The target is an S1 RNA-binding domain-containing protein from Nannocystis, a member of a family known for binding RNA; the stretch used here may be only one domain of it. The binder is an antibody Fv, a heavy and a light variable domain, numbered sequentially along each chain.

Target sequence: MSEDTSLSVARADLIGERVLARVTRVEHYGLYLRHEDIAILVLIPDVSLEPIDLRARYRVGDEVEVRIVRYVAEHGLFKGSLVA

Starting design: VH: EVQLQQSGPELVQPGASVKISCKTSGYTFTRYVMHWVKQSHGKSLEWIGGIIVKNDKTSYKQSFKDKATLTVDKSSSTAYMELNSLTSEDSAVYYCATQHYDYWGQGTLVTVSA VL: DILLTQSPAILSVSPGERVSFSCRASQSVGGSLHWFQQRINGSPRLLIEYSFLHGSGIPSRFSGSGSGTDFTLTINSVESEDIADYYCQQRRYKPLTFGSGTKLEIK

Structure prediction before any mutation:
Amino acid sequence: MSEDTSLSVARADLIGERVLARVTRVEHYGLYLRHEDIAILVLIPDVSLEPIDLRARYRVGDEVEVRIVRYVAEHGLFKGSLVA
Amino acid sequence: EVQLQQSGPELVQPGASVKISCKTSGYTFTRYVMHWVKQSHGKSLEWIGGIIVKNDKTSYKQSFKDKATLTVDKSSSTAYMELNSLTSEDSAVYYCATQHYDYWGQGTLVTVSA
Amino acid sequence: DILLTQSPAILSVSPGERVSFSCRASQSVGGSLHWFQQRINGSPRLLIEYSFLHGSGIPSRFSGSGSGTDFTLTINSVESEDIADYYCQQRRYKPLTFGSGTKLEIK
């Protein structure tokens, strides 16, 4: 049997997909989101191409649709995008 | 694979203009910002400006506002920077870079001869 | 404009040593401080974005920390391929600015 599956099929299926996620933390530089058991970080350029004040616009508990971009293993989270 | 391929080196005379191209592939060009960066020989990096590809909205460092003009051609997924009224101070390598600076062109050397 | 002061200008270390690069901002940039590597004749390569977040394909021996005005890039065990110039960048305020760089040499 192959033992070289560094990503599960389920995680691979999420990359490129749009999911509904909940804001868990708002920082000036980005939004932290959760979808089921995965953590997602959306950096401020991926929230809006125009200037935006994230702390004025978002609150913990808000639901947003996010596209999953890639996994960042060193931090156990995915990068997401609201503009893609 | 994301690629940014810049046009080749330029040797020009003072007072001339040059237009550098940055052809992109491997991502959706129109969804992002393209940045341009100058690096003079042996020196640090200097942000020139950026362009929102979708709507052509530009932002420039003040010192480049009358020097550089950023444009895009959406049909060819190519960004351009034109430098006008060249002087020896403009001799440098110029880079294009994607929105998060995670992909860079190979650089374009501009040499303004005396 | 935000001035980024990198120190020291040159670091000279042996393979396997831990090395730290310092970047100090003239005013707070919050977490919007980013690190690049540039090898000789190469383009800049994103190492760390937003103070801590690894760029794509960046080895775990690189790490970043700090917020506000004082930031650090660390290589926990230097390898010969790490010979390069290292730059910090802030993106909180326009114009975007880069530090003057630190050259890493391997003894």

The site combines strand residues (Y32, L41, L43, R67, R70, V72, L77, K79), a short helical stretch (I44, P45, D46) and loop residues (H28, Y29, L49, E50, E74, H75, V83, A84). It therefore offers a greasy, partly aromatic centre with charges of both signs around it.

In the starting design, the heavy chain covers the P45 to E50 side of the target. Heavy Q99 and H100 meet P45 and D46, I52 rests on L49, and K57 forms a salt bridge with E50. Heavy R31 touches A84 but sits close to R67, which has the same charge. The light chain covers the rest: Y50 on Y29 and L43, L53 on V72, H75 and K79, F52 on H75, H54 on E74, S56 on R70, R92 on H28, and E49 in a salt bridge with K79. Backbone hydrogen bonds from light G31, F52 and H54 reach H28, H75 and R70.

Structures and outcomes alike are computed, not measured, so every binding effect below is a prediction read from models.

### Heavy Q99F

This candidate swaps heavy Q99 for phenylalanine, and it is expected to be a weaker binder than the parent, which stays in place. In the parent, the Q99 side chain hydrogen-bonds to the backbone of target P45 and also rests against that residue. The model gives no reliable placement for F99, so its new contacts cannot be read. A likely reason for the loss is that phenylalanine cannot make the side-chain hydrogen bond.

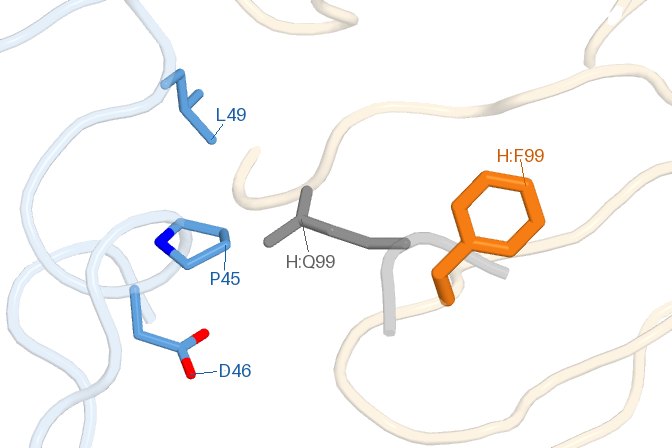
Close-up of heavy Q99F, with the old side chain in gray, the new one in orange and target residues P45, D46 and L49 in blue. Only one of the repeated predictions is pictured each time, with dashes for its possible hydrogen bonds; some don't hold up in repeat predictions, and the text doesn't count them.

### Light G55Y

Light G55 becomes tyrosine, and predicted binding is weaker; the parent is kept. G55 has only a slight contact with target R70, so little is given up directly. The placement of Y55 is uncertain. Tyrosine is far larger than glycine, and its bulk may be hard to fit here, though the contacts do not show this.

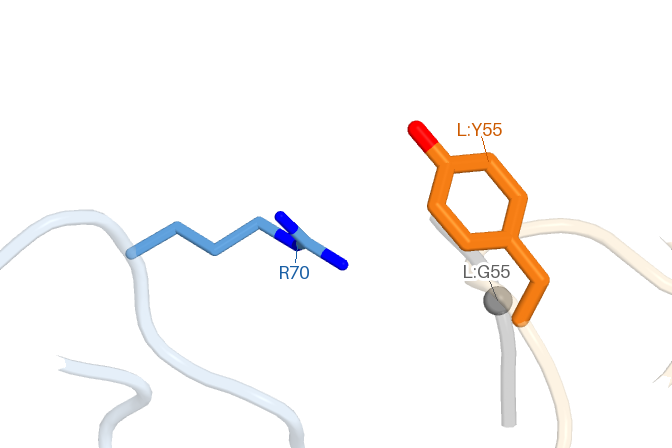
Close-up of light G55Y beside target R70.

### Light F52H with light L53Y

Two neighbouring light-chain swaps, F52H and L53Y, arrive together, and the pair underperforms the parent in silico. The parent does not change. F52 lies against target H75 and hydrogen-bonds to it through its own backbone, while L53 covers V72, H75 and K79. Neither new residue is placed with confidence. Both swaps add polarity to a largely nonpolar patch, which may be unfavorable, but the pair cannot show which one matters.

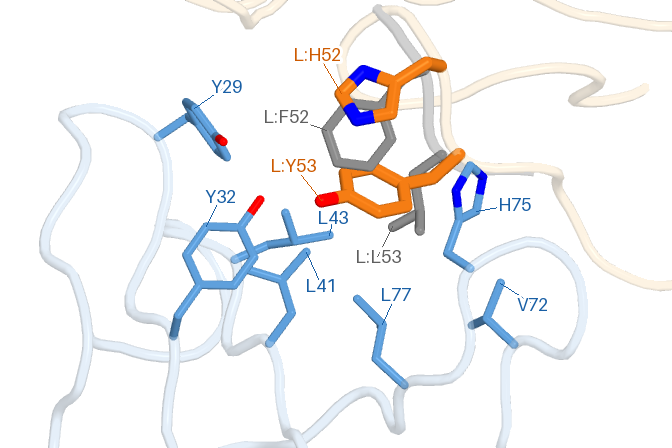
Close-up of light L53Y and F52H laid onto the earlier design's pose, with target residues Y29, Y32, L41, L43, V72, H75 and L77.

### Light Y50R

With arginine in place of light Y50, the predicted effect is negative, and the parent carries on. Y50 sits on target Y29 and L43, an aromatic and an aliphatic neighbour. No trustworthy position emerges for R50. The swap trades an aromatic ring for a charge, probably a poor exchange beside these two residues.

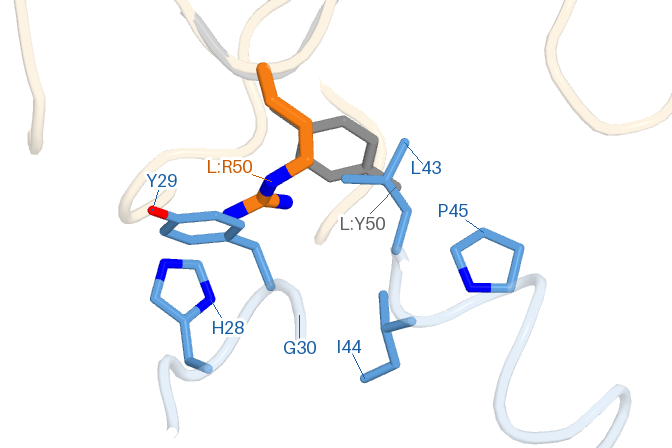
Close-up of light Y50R laid onto the earlier design's pose, with target residues H28, Y29, G30, L43, I44 and P45.

### Heavy Y32W

Heavy Y32 is swapped for tryptophan; the candidate is expected to be a weaker binder, so the parent holds. Y32 only grazes target A84 in the parent. W32 is larger and still aromatic, but its pose is unresolved. The contacts do not explain the result.

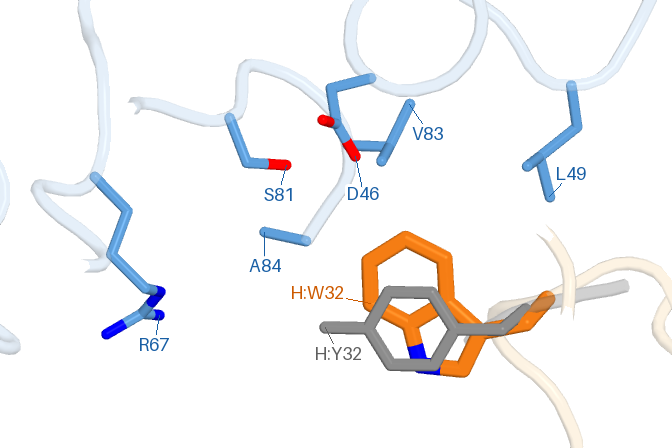
Close-up of heavy Y32W with target residues D46, L49, R67, S81, V83 and A84.

### Heavy I52G with light Y50D

This candidate joins heavy I52G to light Y50D and is predicted to bind less well than the parent, which is retained. Heavy I52 covers target L49, and light Y50 covers Y29 and L43. Neither replacement has a dependable pose. Glycine has no side chain to cover L49, and aspartate puts a charge where an aromatic ring was. Either change could plausibly hurt, and the result does not separate them.

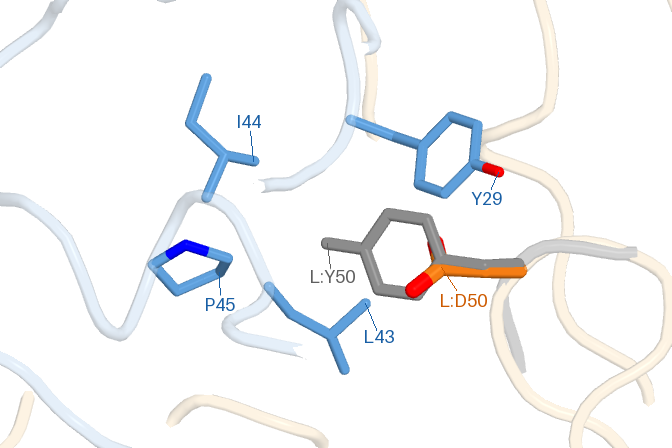
Close-up of light Y50D laid onto the earlier design's pose, with target residues Y29, L43, I44 and P45.

### Heavy Q99V with light E49D

Heavy Q99V and light E49D come together, and in silico the pair underperforms the parent, which remains the reference. Q99 gives the side-chain hydrogen bond to the P45 backbone, and light E49 forms the salt bridge with target K79. The model is unsure of both new residues. Valine cannot make that hydrogen bond; aspartate keeps the negative charge but is shorter. The share of each in the loss is unknown.

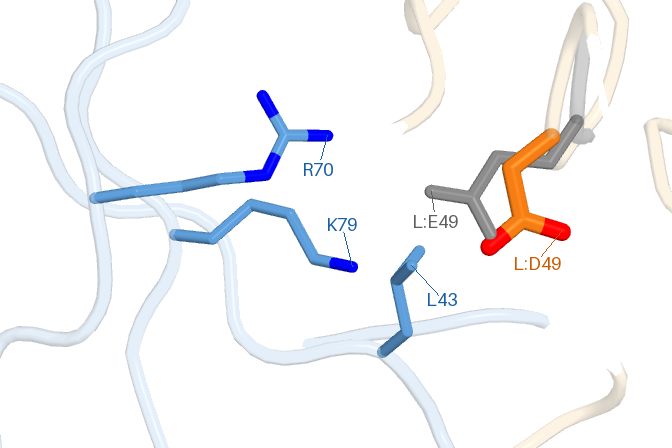
Close-up of light E49D with target residues L43, R70 and K79.

### Heavy Q99H

Heavy Q99 becomes histidine, and this candidate outperforms the parent in silico. It becomes the new parent. H99 keeps both of Q99's contacts: the side-chain hydrogen bond to the backbone of target P45 and the packing against P45 itself. Histidine combines a ring with hydrogen-bonding ability, which may be why it suits this position, although the list of contacts is no longer than before.

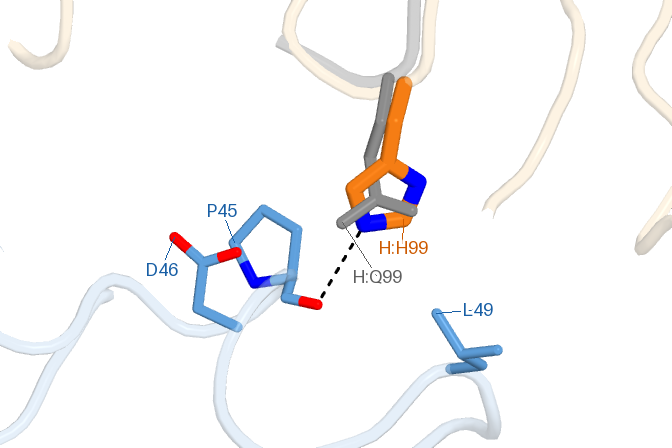
Close-up of heavy Q99H with target residues P45, D46 and L49.

### Light L53W

Swapping light L53 for tryptophan gives weaker predicted binding, and the H99 parent stays. Yet W53 keeps L53's contacts with target V72, H75 and K79 and adds L41 and L77, while light E49 gains contact with L43. The added contacts do not explain the loss. They do show that covering more of the target need not improve the prediction.

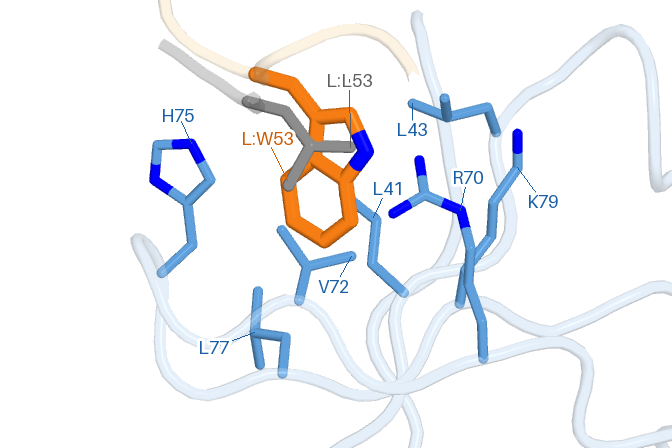
Close-up of light L53W with target residues L41, L43, R70, V72, H75, L77 and K79.

### Light G30E with light L53Y

Light G30E and L53Y are made together, and the predicted effect is negative; the parent is unchanged. E30 gains real contact with target H28, where G30 had only a slight one, and forms a salt bridge with target R55. Y53 reaches L41 and L43 and keeps V72 and H75, but gives up K79. Light E49 also meets L43. Despite the new salt bridge the pair falls short, and the contacts do not reveal which swap is responsible.

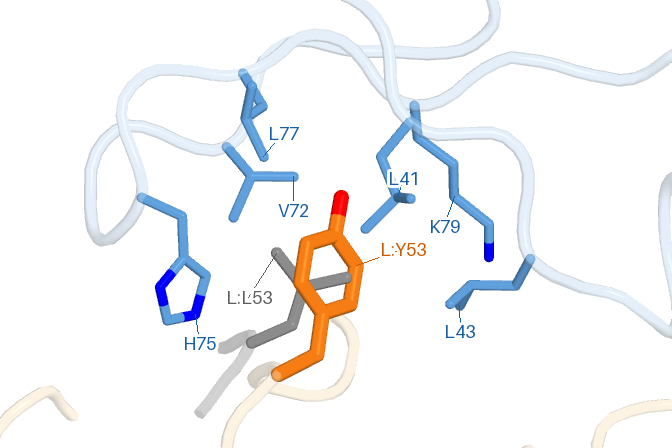
Close-up of light L53Y with target residues L41, L43, V72, H75, L77 and K79.

### Light V29L with light R92N

Here light V29L accompanies light R92N, and the candidate is expected to be a weaker binder than the parent, which continues. The first swap changes little: V29 and L29 both have only a slight contact with target H28. The second removes a contact, since R92 rests on H28 and N92 holds nothing on the target steadily. The shorter side chain at 92 may account for the loss, but the two swaps were not separated.

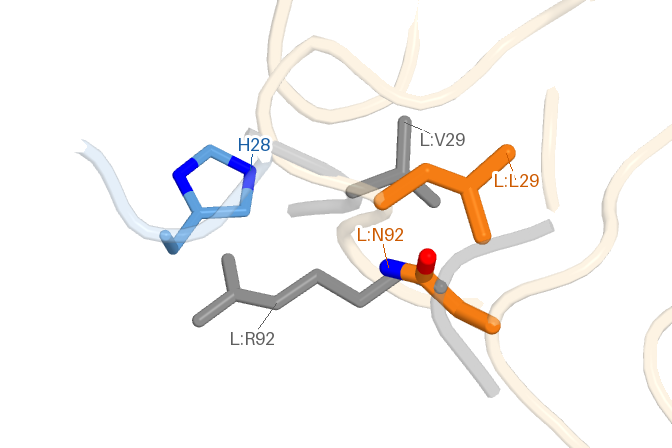
Close-up of light R92N and V29L near target H28.

### Light H54P

Light H54 is replaced by proline, and predicted binding is stronger. This candidate becomes the parent. P54 retains the backbone hydrogen bond to target R70 and the contact with E74, loses H54's hydrogen bond to H75, and gains V72. Elsewhere, heavy I52 picks up E50, while heavy R31 loses its packing on A84 and light L53 loses H75. Less polar than histidine, proline may suit V72 better, but the gain comes with several small shifts.

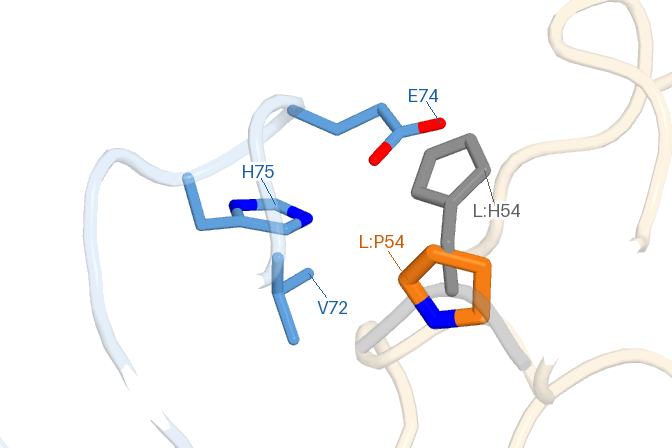
Close-up of light H54P with target residues V72, E74 and H75.

### Heavy I52N with light R92E

Heavy I52N and light R92E form this candidate, which underperforms the parent in silico and is not carried forward. Heavy I52 covers target L49 and E50; N52 hydrogen-bonds to E50 but no longer covers L49. Light E92 has only a slight contact with H28, where R92 had a full one. Heavy R31 also comes close to target R18, a like charge, while light Y50 gains P45. Lost nonpolar cover at L49 is one plausible cause, but the swaps are not separated.

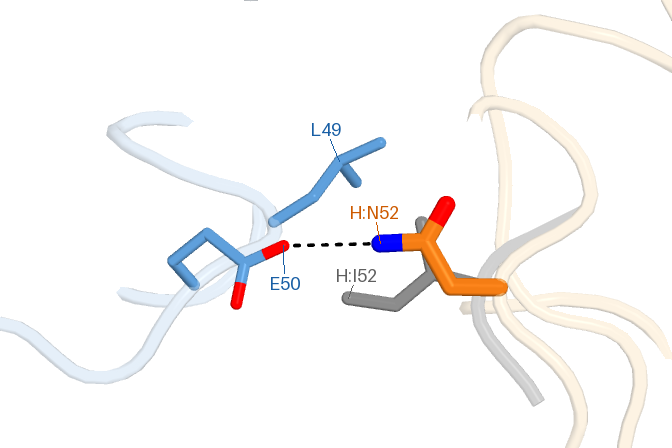
Close-up of heavy I52N with target residues L49 and E50.

### Heavy H99F

Phenylalanine returns at heavy 99, now replacing histidine, and the candidate is expected to be a far weaker binder. The parent keeps H99. That histidine's side chain hydrogen-bonds to the backbone of target P45 and rests on the same residue; F99 has no confident placement. The ring is kept but the hydrogen-bonding ability is gone, which suggests that aromaticity alone is not enough here.

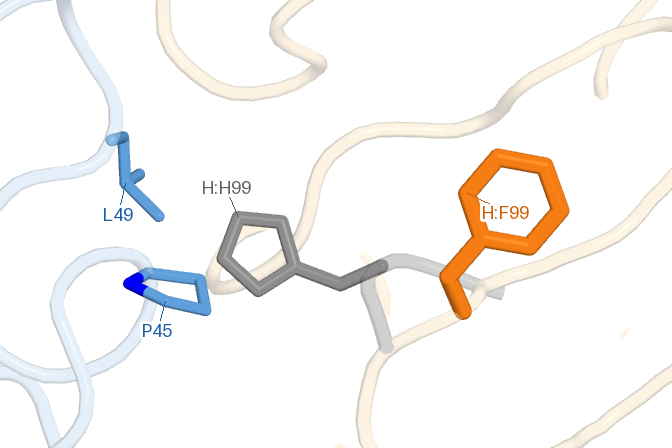
Close-up of heavy H99F laid onto the earlier design's pose, with target residues P45 and L49.

### Heavy H100R

Swapping heavy H100 for arginine makes predicted binding far weaker, so the parent stands. H100 touches target P45 and hydrogen-bonds to D46. Arginine's positive charge might seem a match for D46, but the model does not place R100 reliably. The contacts offer no clear explanation for so large a loss.

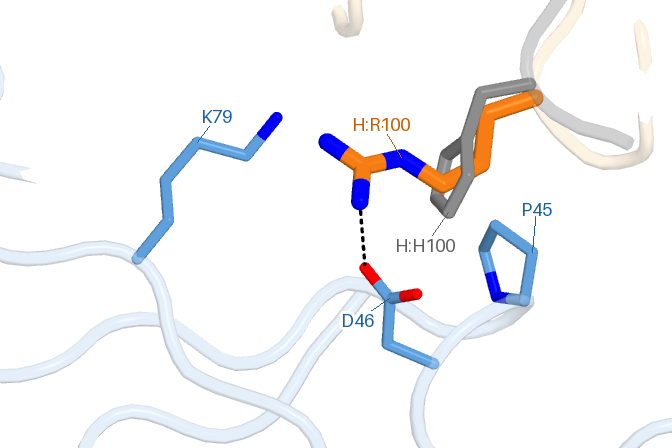
Close-up of heavy H100R with target residues P45, D46 and K79.

### Heavy R31S with light G31K

One swap falls on each chain, heavy R31S and light G31K, and the predicted effect is positive. The pair becomes the parent. Heavy S31 keeps slight contacts with target L49 and A84 but not V83. Light K31 retains the backbone hydrogen bond to H28 and adds contact with Y29. Nearby, heavy Y32 now rests on A84 and light L53 on L43. The longer lysine side chain plausibly helps by reaching Y29, but the credit belongs to the pair.

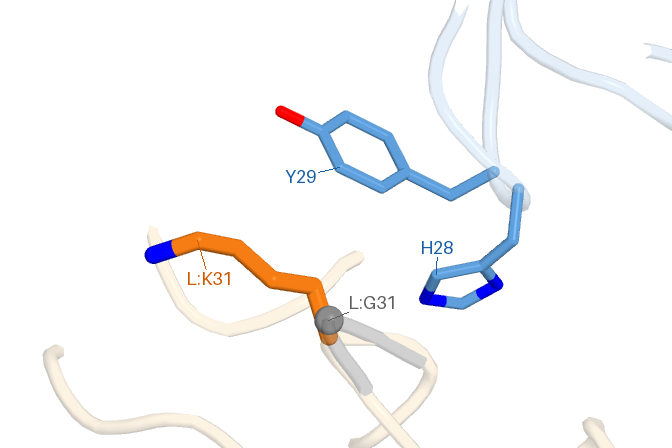
Close-up of light G31K with target residues H28 and Y29.

### Light G30Y

Light G30 becomes tyrosine, and the candidate is expected to be a weaker binder; the parent stays. Y30 makes fuller contact with target H28 than G30 did, but the neighbouring K31 loses its backbone hydrogen bond to that same residue. The aromatic contact may not repay that loss.

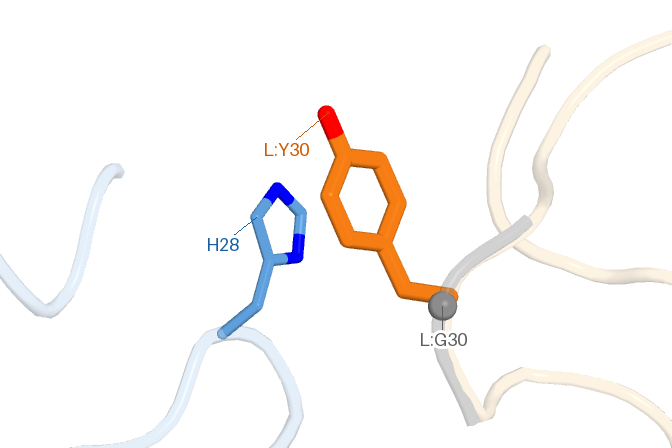
Close-up of light G30Y near target H28.

### The design that stands

The best design overall carries heavy R31S and Q99H with light G31K and H54P. It is predicted to be a far stronger binder than the starting design, and its modelled interface is confident.

Final design: VH: EVQLQQSGPELVQPGASVKISCKTSGYTFTSYVMHWVKQSHGKSLEWIGGIIVKNDKTSYKQSFKDKATLTVDKSSSTAYMELNSLTSEDSAVYYCATHHYDYWGQGTLVTVSA VL: DILLTQSPAILSVSPGERVSFSCRASQSVGKSLHWFQQRINGSPRLLIEYSFLPGSGIPSRFSGSGSGTDFTLTINSVESEDIADYYCQQRRYKPLTFGSGTKLEIK

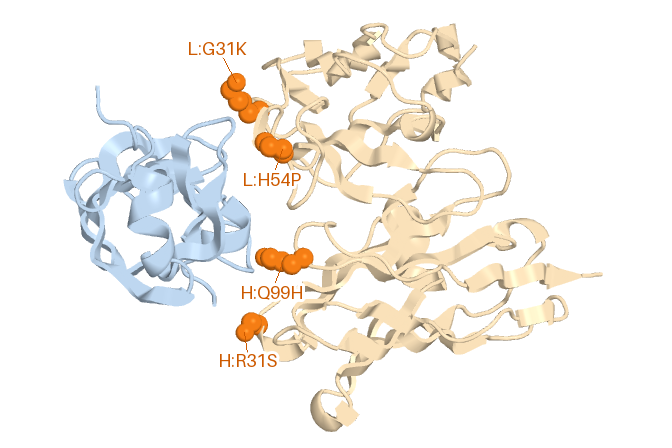
The whole final complex, with the target in pale blue, the binder in pale orange and the side chains that differ from the start as orange spheres.

### What this target wants from a binder

At target P45, the predictions favor a heavy 99 side chain that can hydrogen-bond to the backbone and also pack. Histidine does best, glutamine is workable, and phenylalanine fails twice; valine also fails, though alongside another swap. Keep heavy H100 next to P45 and D46, and avoid arginine there.

For L49, a nonpolar side chain at heavy 52 looks sensible. Glycine and asparagine both accompany losses, but each came with a second swap. Heavy K57 and light E49 supply charges that match E50 and K79; K57 was never varied, and E49D was tried only in a pair.

On the light chain, keep the aromatic Y50 over Y29, L43, I44 and P45: arginine alone is unfavorable, and aspartate fails in company. Leucine suits position 53, where larger aromatic residues do not help even when they touch more of the target. Proline is favored at 54, near V72 and E74, and glycine at 30 and 55 is better than tyrosine. Arginine at 92 is the safer choice beside H28, though its replacements were tested only in pairs. Lysine at light 31 is promising next to Y29, with credit shared with heavy R31S.

Above all, the predictions favor preserving hydrogen bonds and well-matched packing over simply adding bulk.